Engineer: How does a helical minibinder cover a face of β-strands where greasy and aromatic side chains mingle with polar ones? The target is a cystatin domain-containing protein from peanut, Arachis hypogaea.

Target sequence: MATPSTEIIGGWNVIKDLSSPTVTEVAIFAIEKGSTDLKLERVLHGQSQVVSGFQYLLVLSATTGNESNKYLAIVLQPANKESELIFFAPYLI

Starting binder: LKNLSLKERMILIGRNTYEQMKKQRPEVFKKYSDSDFFDKDGIPKIADEFDLEVKSEEEQEAEMERFLAAFLKMMVKPLEEIAKQ

Modelled complex:
């Protein structure tokens, strides 16, 4: 059994391909909606859930100037509608 | 933060994440209190489900990521309940 990719809590699935175009687009959307001056560096972790569209939970790294920090994002992507940023905040680890 | 134990990081990051969620979605948290997410010592309740004794930096980061995902999902559940109304 593959480790961590099989942990599903509350119907969420761990995303295996964090660099896919789909995940990258969601991450960029979250950065652009959640900030004014951040640039996506990398998706560190992600989970998705299918509920009348998709919900994404992402852990991202992003930069402002020379500083790199980590962020949390929750994005709702309804079928055939514009995505909505549900939550965006920095976190310190 | 790199000088903090995994438990101390969970406490700090959990509190910060919770306060940011309350700030951004106060309507969701009208029916909930701190005690729904933290014990009386301020430790996130789900922290007990994670291995605080992992040794390598890689294992610690993986454990922290799993903790964050689980903690966020607990806070998303009120959002899902409201969305069904």
């Amino acid at each position: 059994m593959a480790t961590p990719s099989t942990e599903i809590i509350g119907g969420w699935n761990v995303i295996k391909d964090l660099s896919s175009p789909t995940v990258t687009e969601v991450a960029i959307f979250a950065i652009e909606k959640g900030s004014t001056d951040l640039k996506l560096e990398r998706v560190l972790h992600g989970q998705s859930q299918v509920v009348s569209g998709f919900q994404y939970l992402l852990v991202l790294s992003a930069t402002t100037g020379n500083e790199s920090n980590k962020y949390l994002a929750i994005v709702l992507q309804p079928a055939n509608k514009e995505s909505e940023l549900i939550f965006f905040a920095p976190y310190l680890i | 933060l790199k000088n903090l134990s995994l438990k101390e990081r969970m406490i700090l990051i959990g509190r910060n994440t919770y306060e940011q969620m309350k700030k951004q979605r106060p309507e969701v948290f009208k029916k909930y209190s701190d005690s729904d997410f933290f014990d009386k010592d301020g430790i996130p309740k789900i922290a007990d489900e994670f291995d605080l004794e992992v040794k390598s930096e890689e294992e610690q980061e993986a454990e922290m990521e799993r903790f964050l995902a689980a903690f966020l999902k607990m806070m998303v559940k009120p959002l899902e309940e409201i969305a069904k109304q």

Analyst: It has to balance burying nonpolar surface with satisfying polar groups. All structures and binding outcomes here are computed from modelled interfaces, not measured.

Engineer: Would Glu61Pro/Glu65Lys/Glu80Gln make the binder better?

Analyst: Probably not; it looks far worse, so the start remains the working design. Glu61 originally forms a salt bridge with target Lys70, Glu65 rests against target His45, and Glu80 grazes the surface. The candidate has no reliable pose, so lost charge pairing and proline disrupting the helix are only possible explanations.

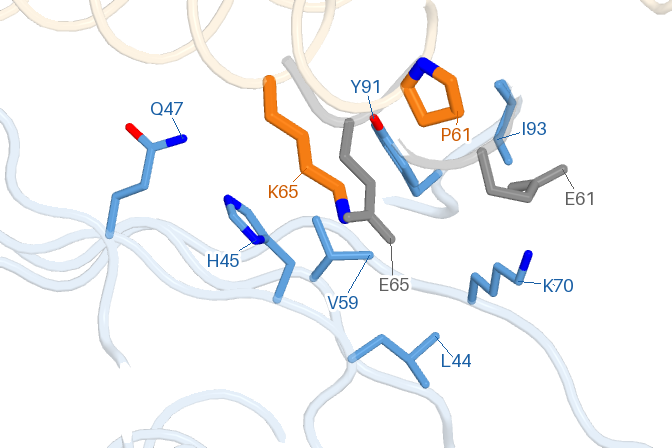
Glu61Pro and Glu65Lys near target His45 and Lys70, with old side chains gray, new ones orange and target residues blue. In every panel, a dashed line is a polar contact in that particular model; the text goes by what most predictions agree on, which may be fewer bonds.

Engineer: Tell me whether Ile13Ala affects binding.

Analyst: It seems to: predicted binding improves, and we keep it. Ile13, in the first helix, packs against target Tyr91 and Leu92, whereas alanine only brushes target Leu92 and Ile93. Less bulk may let the helix settle beside this terminal loop.

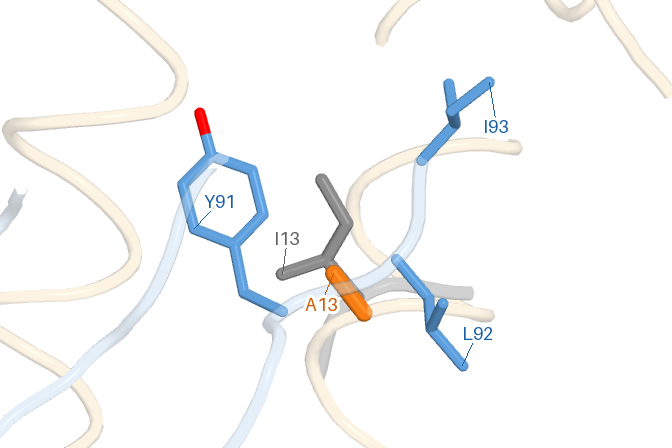
Ile13Ala beside target Tyr91, Leu92 and Ile93.

Engineer: Following Asn16Phe/Lys73Gln, how does the candidate compare with the working design?

Analyst: It is predicted to bind comparably and is not adopted. Phe16 trades a hydrogen bond to the backbone of target Pro90 for packing on that residue. Gln73 preserves lysine's contact with target Trp12 and hydrogen bond to target Gln47, which may explain the tolerance.

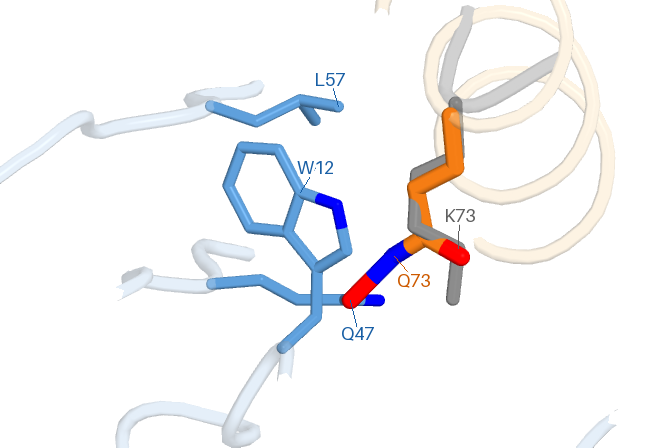
Lys73Gln near target Trp12, Gln47 and Leu57.

Engineer: Would Lys45Leu/Val76Leu help?

Analyst: Probably, yes, and both carry forward. Binder position 45 makes no lasting target contact either way. On the fourth helix, Leu76 meets target Trp12 and Ile74 just as valine does. Its longer reach may fill that hydrophobic patch better, though neither mutation is tested alone.

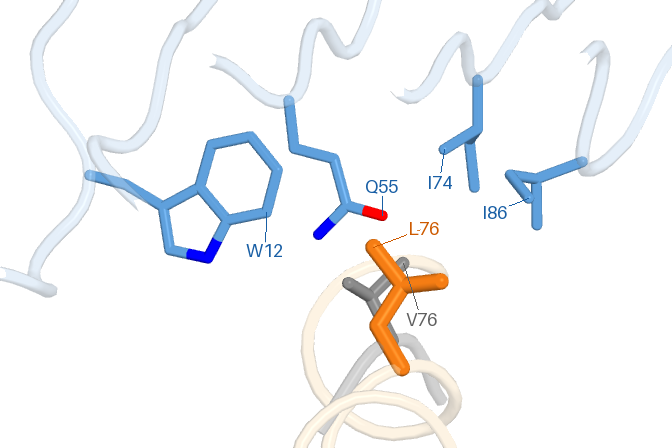
Val76Leu near target Trp12 and Ile74.

Engineer: Does Arg25Met/Glu65Leu/Leu72Met affect binding?

Analyst: It seems to: predicted binding weakens sharply, so we discard it. Met25 loses arginine's salt bridge to target Glu84 and its hydrogen bonds to the backbone of target Leu85 and Ile86. Leu65 shifts from target His45 to Leu44 and Val59, and binder Met72 loses target Phe87. Any of these could contribute.

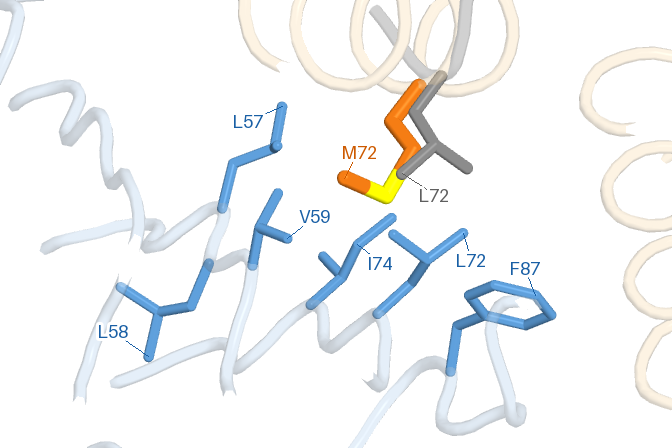
Leu72Met among target Leu57, Leu72, Ile74 and Phe87.

Engineer: How does Leu68Asn/Glu80Asp compare?

Analyst: It is expected to bind far worse and is dropped. Leu68 lies against target Leu72 and Tyr91; asparagine hydrogen-bonds to the tyrosine but loses the leucine. The shorter Asp80 gives up a hydrogen bond to target Gln49. Both poorer hydrophobic cover and shorter reach may matter.

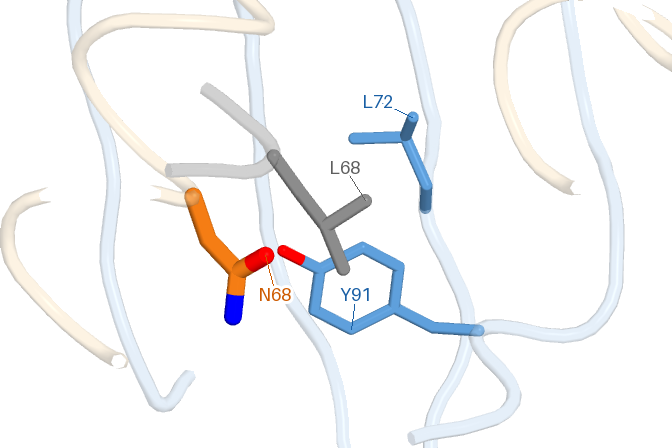
Leu68Asn beside target Leu72 and Tyr91.

Engineer: Would Met21Ser improve the binder?

Analyst: Probably not; it looks far worse, and methionine stays. Met21 packs on target Phe87, which serine hardly reaches. Binder Arg25 also loses some of its hold on that strand. A long nonpolar side chain seems to suit this aromatic ring.

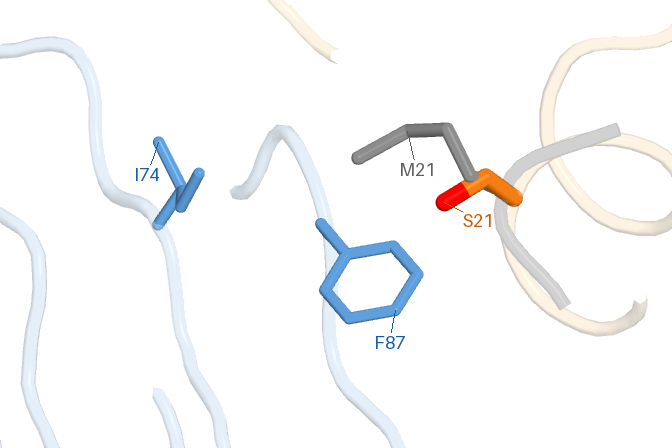
Met21Ser near target Ile74 and Phe87.

Engineer: Tell me whether Ala69Ile changes binding.

Analyst: It seems to: modelled binding improves, and it joins the working design. Alanine packs only on target Leu57, while isoleucine also reaches target His45, probably filling spare room. The gain comes even though the salt bridge from binder Glu61 to target Lys70 disappears.

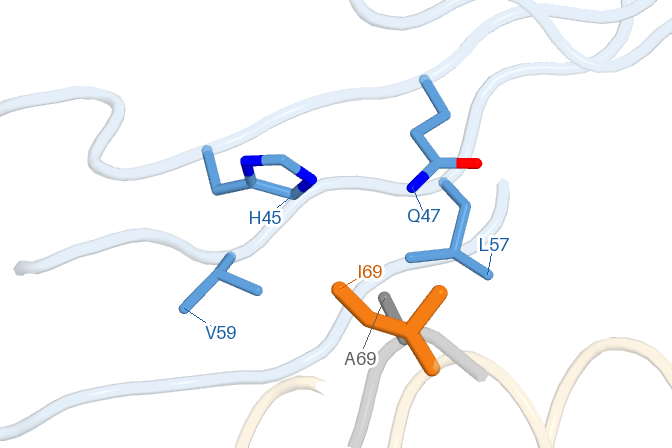
Ala69Ile near target His45 and Leu57.

Engineer: Where does Thr17Val/Leu68Ile/Leu76Glu leave us?

Analyst: With worse predicted binding, so we set it aside. Val17 keeps contact with target Phe87, and Ile68 keeps target Tyr91 while adding target Leu72. Glu76, however, loses leucine's packing on target Trp12 and Ile74. Putting a charge on that greasy patch is the likeliest cost, though it isn't isolated.

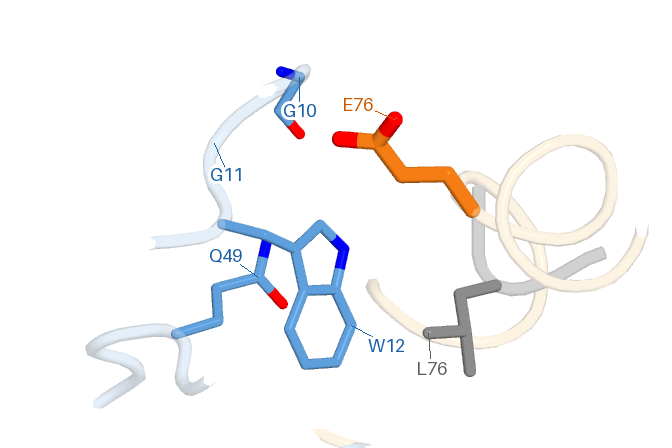
Leu76Glu near target Gly10, Gly11, Trp12 and Gln49, with the old binder laid onto the new pose.

Engineer: Would Ile69Asn make it better?

Analyst: Probably not; it looks far worse, so Ile69 remains. Asparagine hydrogen-bonds to target His45, Gln47 and the backbone of Leu57, but stops packing on that leucine. Binder Lys73 also loses its bond to target Gln47. The new bonds apparently cannot repay stripping water from an amide and losing nonpolar contact.

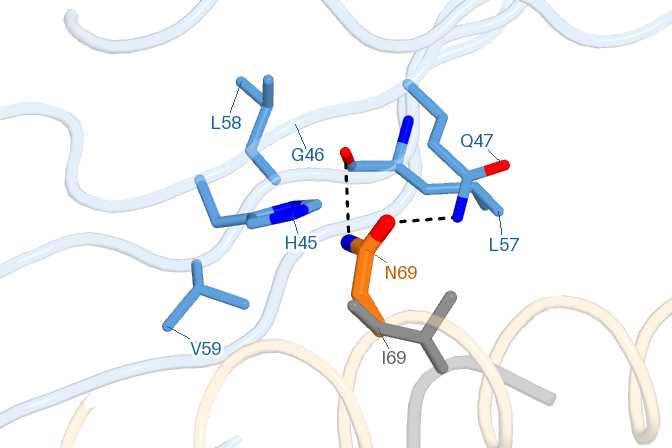
Ile69Asn among target His45, Gln47, Leu57 and Val59.

Engineer: Does Arg9Tyr/Leu76Phe affect binding?

Analyst: It seems to: computed binding weakens, and neither is kept. Tyr9 loses arginine's packing on target Ile93 and only skims target Tyr91. Phe76 retains target Ile74 but loses Trp12, perhaps because a rigid ring fits less well than leucine.

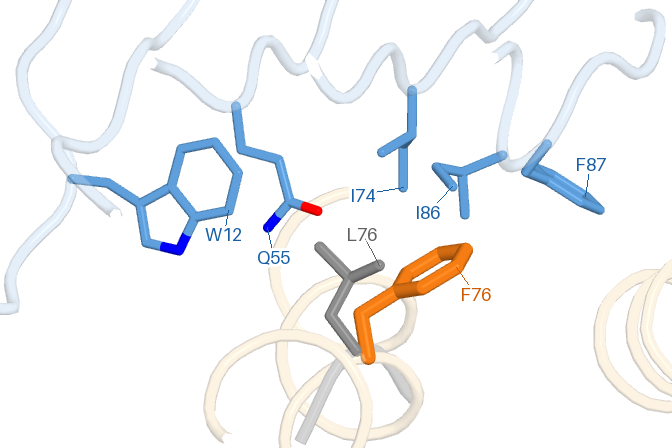
Leu76Phe near target Trp12 and Ile74.

Engineer: Following Arg25His/Glu53Asp/Leu79Ile, how does the binder compare?

Analyst: It is predicted to bind better and becomes the working design. His25, in a loop, gives up the salt bridge to target Glu84 but hydrogen-bonds to the backbone of target Ile86. Ile79 packs on that isoleucine, which Leu79 only grazes, while binder position 53 makes no steady contact. A closer fit around target Ile86 is plausible, but no single mutation can be credited.

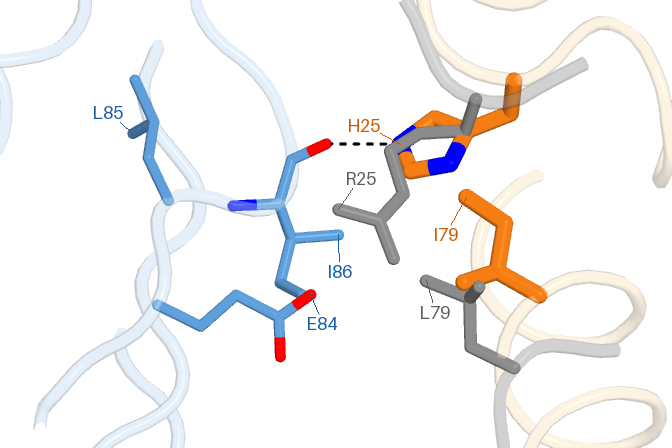
Arg25His and Leu79Ile near target Glu84, Leu85 and Ile86.

Engineer: Would Val28Ala/Pro78Ala help?

Analyst: Probably not; it looks unchanged, and we pass it over. Neither position engages the target before or after. Binder Ile79 loses its packing on target Ile86 without evident cost, which cautions against leaning on that contact.

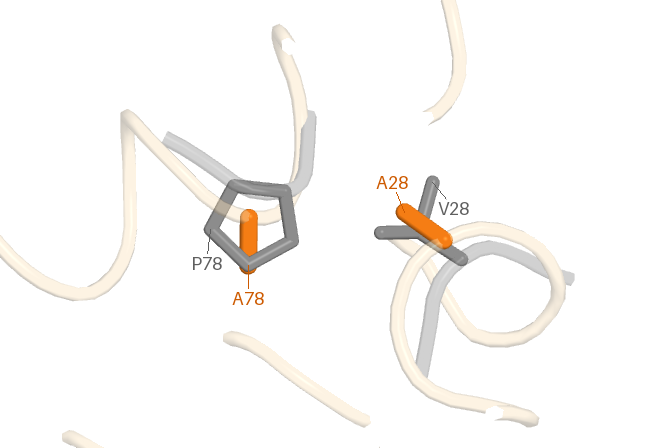
Val28Ala and Pro78Ala, with no target residue close enough to draw.

Engineer: Tell me whether Ile46Gly/Ala62Glu/Arg66Lys affects binding.

Analyst: It doesn't appear to in the predictions, so the working design stands. Old and new side chains all lack steady target contact, which probably explains the indifference.

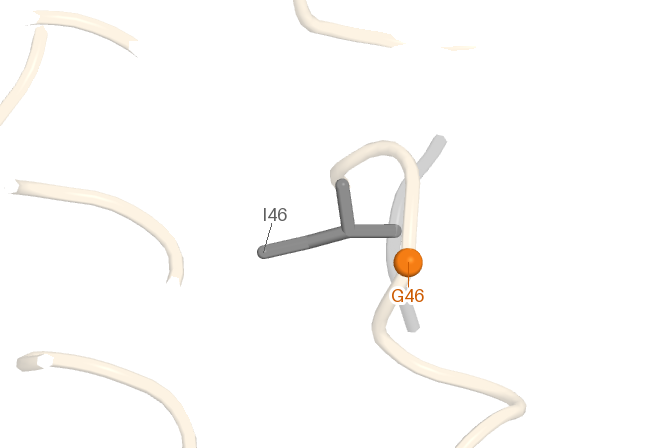
Ile46Gly, with no target residue near enough to show.

Engineer: How does Arg66Lys compare on its own?

Analyst: Predicted binding is comparable, and arginine stays. The mutation preserves positive charge at a fourth-helix position where neither residue holds the target.

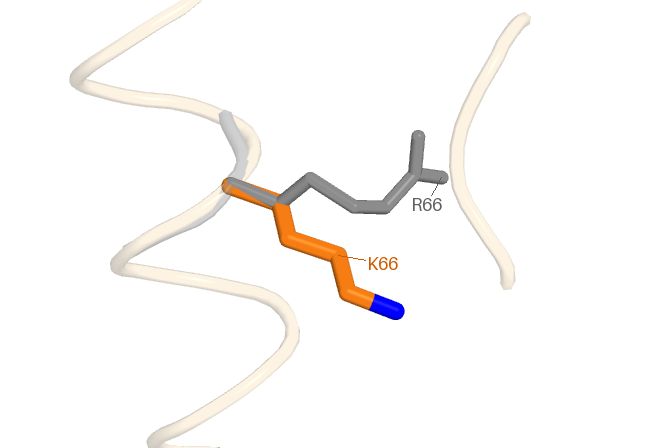
Arg66Lys, with no target residue within drawing range.

Engineer: Would Lys73Thr make the binder better?

Analyst: Probably not; it looks far worse and is discarded. Threonine keeps the contact with target Trp12 and the hydrogen bond to target Gln47, but loses lysine's packing on target Leu57. Glutamine also lacks that packing yet is tolerated in an earlier candidate, so contacts don't fully explain this. A short, β-branched side chain may suit this helical position poorly.

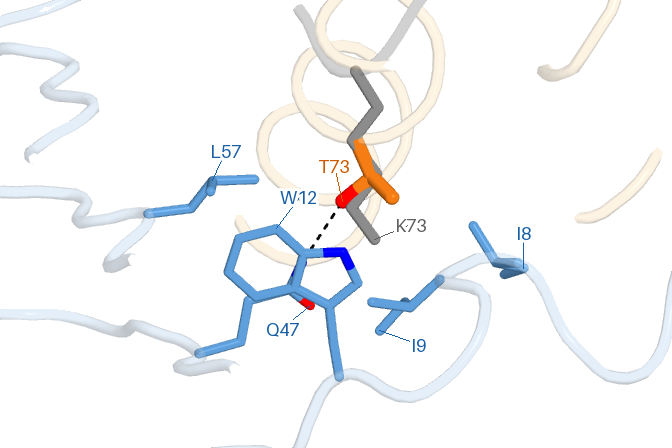
Lys73Thr near target Trp12, Gln47 and Leu57.

Engineer: Which design comes out best overall?

Analyst: The one carrying Ile13Ala/Arg25His/Lys45Leu/Glu53Asp/Ala69Ile/Val76Leu/Leu79Ile. It is predicted to bind far better than the start, with a confidently modelled interface.

Its sequence: LKNLSLKERMILAGRNTYEQMKKQHPEVFKKYSDSDFFDKDGIPLIADEFDLDVKSEEEQEAEMERFLIAFLKMMLKPIEEIAKQ

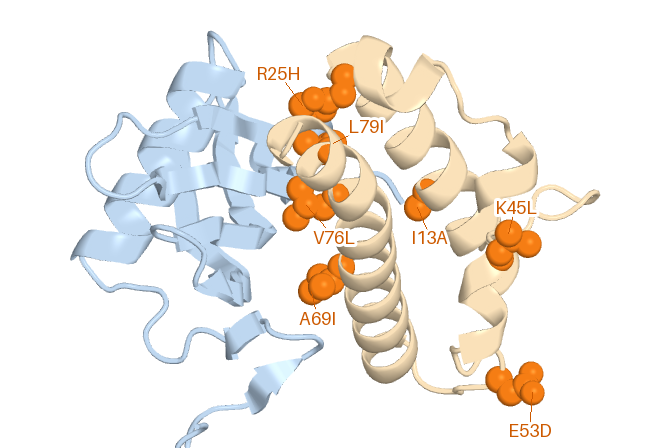
The final complex, with the target pale blue, the binder pale orange and side chains that differ from the start as orange spheres.

Engineer: So what does this target want from a binder?

Analyst: The predictions favor a nonpolar stripe along the binder's fourth helix: Leu68, Ile69, Leu72 and Leu76, covering target Tyr91, Leu57, Leu72, Ile74 and Trp12. From the first helix, they favor a long nonpolar residue like Met21 against target Phe87 and a small one at binder position 13.

Around that core, the favored design places a long polar side chain at binder position 73, spanning target Trp12 and Gln47. Binder Gln24 and His25 donate hydrogen bonds to the target backbone, and binder Glu80 reaches target Gln55.

The predictions argue against serine at binder position 21, asparagine at 69 and threonine at 73. Less certainly, because other mutations accompany them, they disfavor asparagine at 68 and glutamate or phenylalanine at 76. Above all, avoid trading well-fitted hydrophobic packing for extra hydrogen bonds.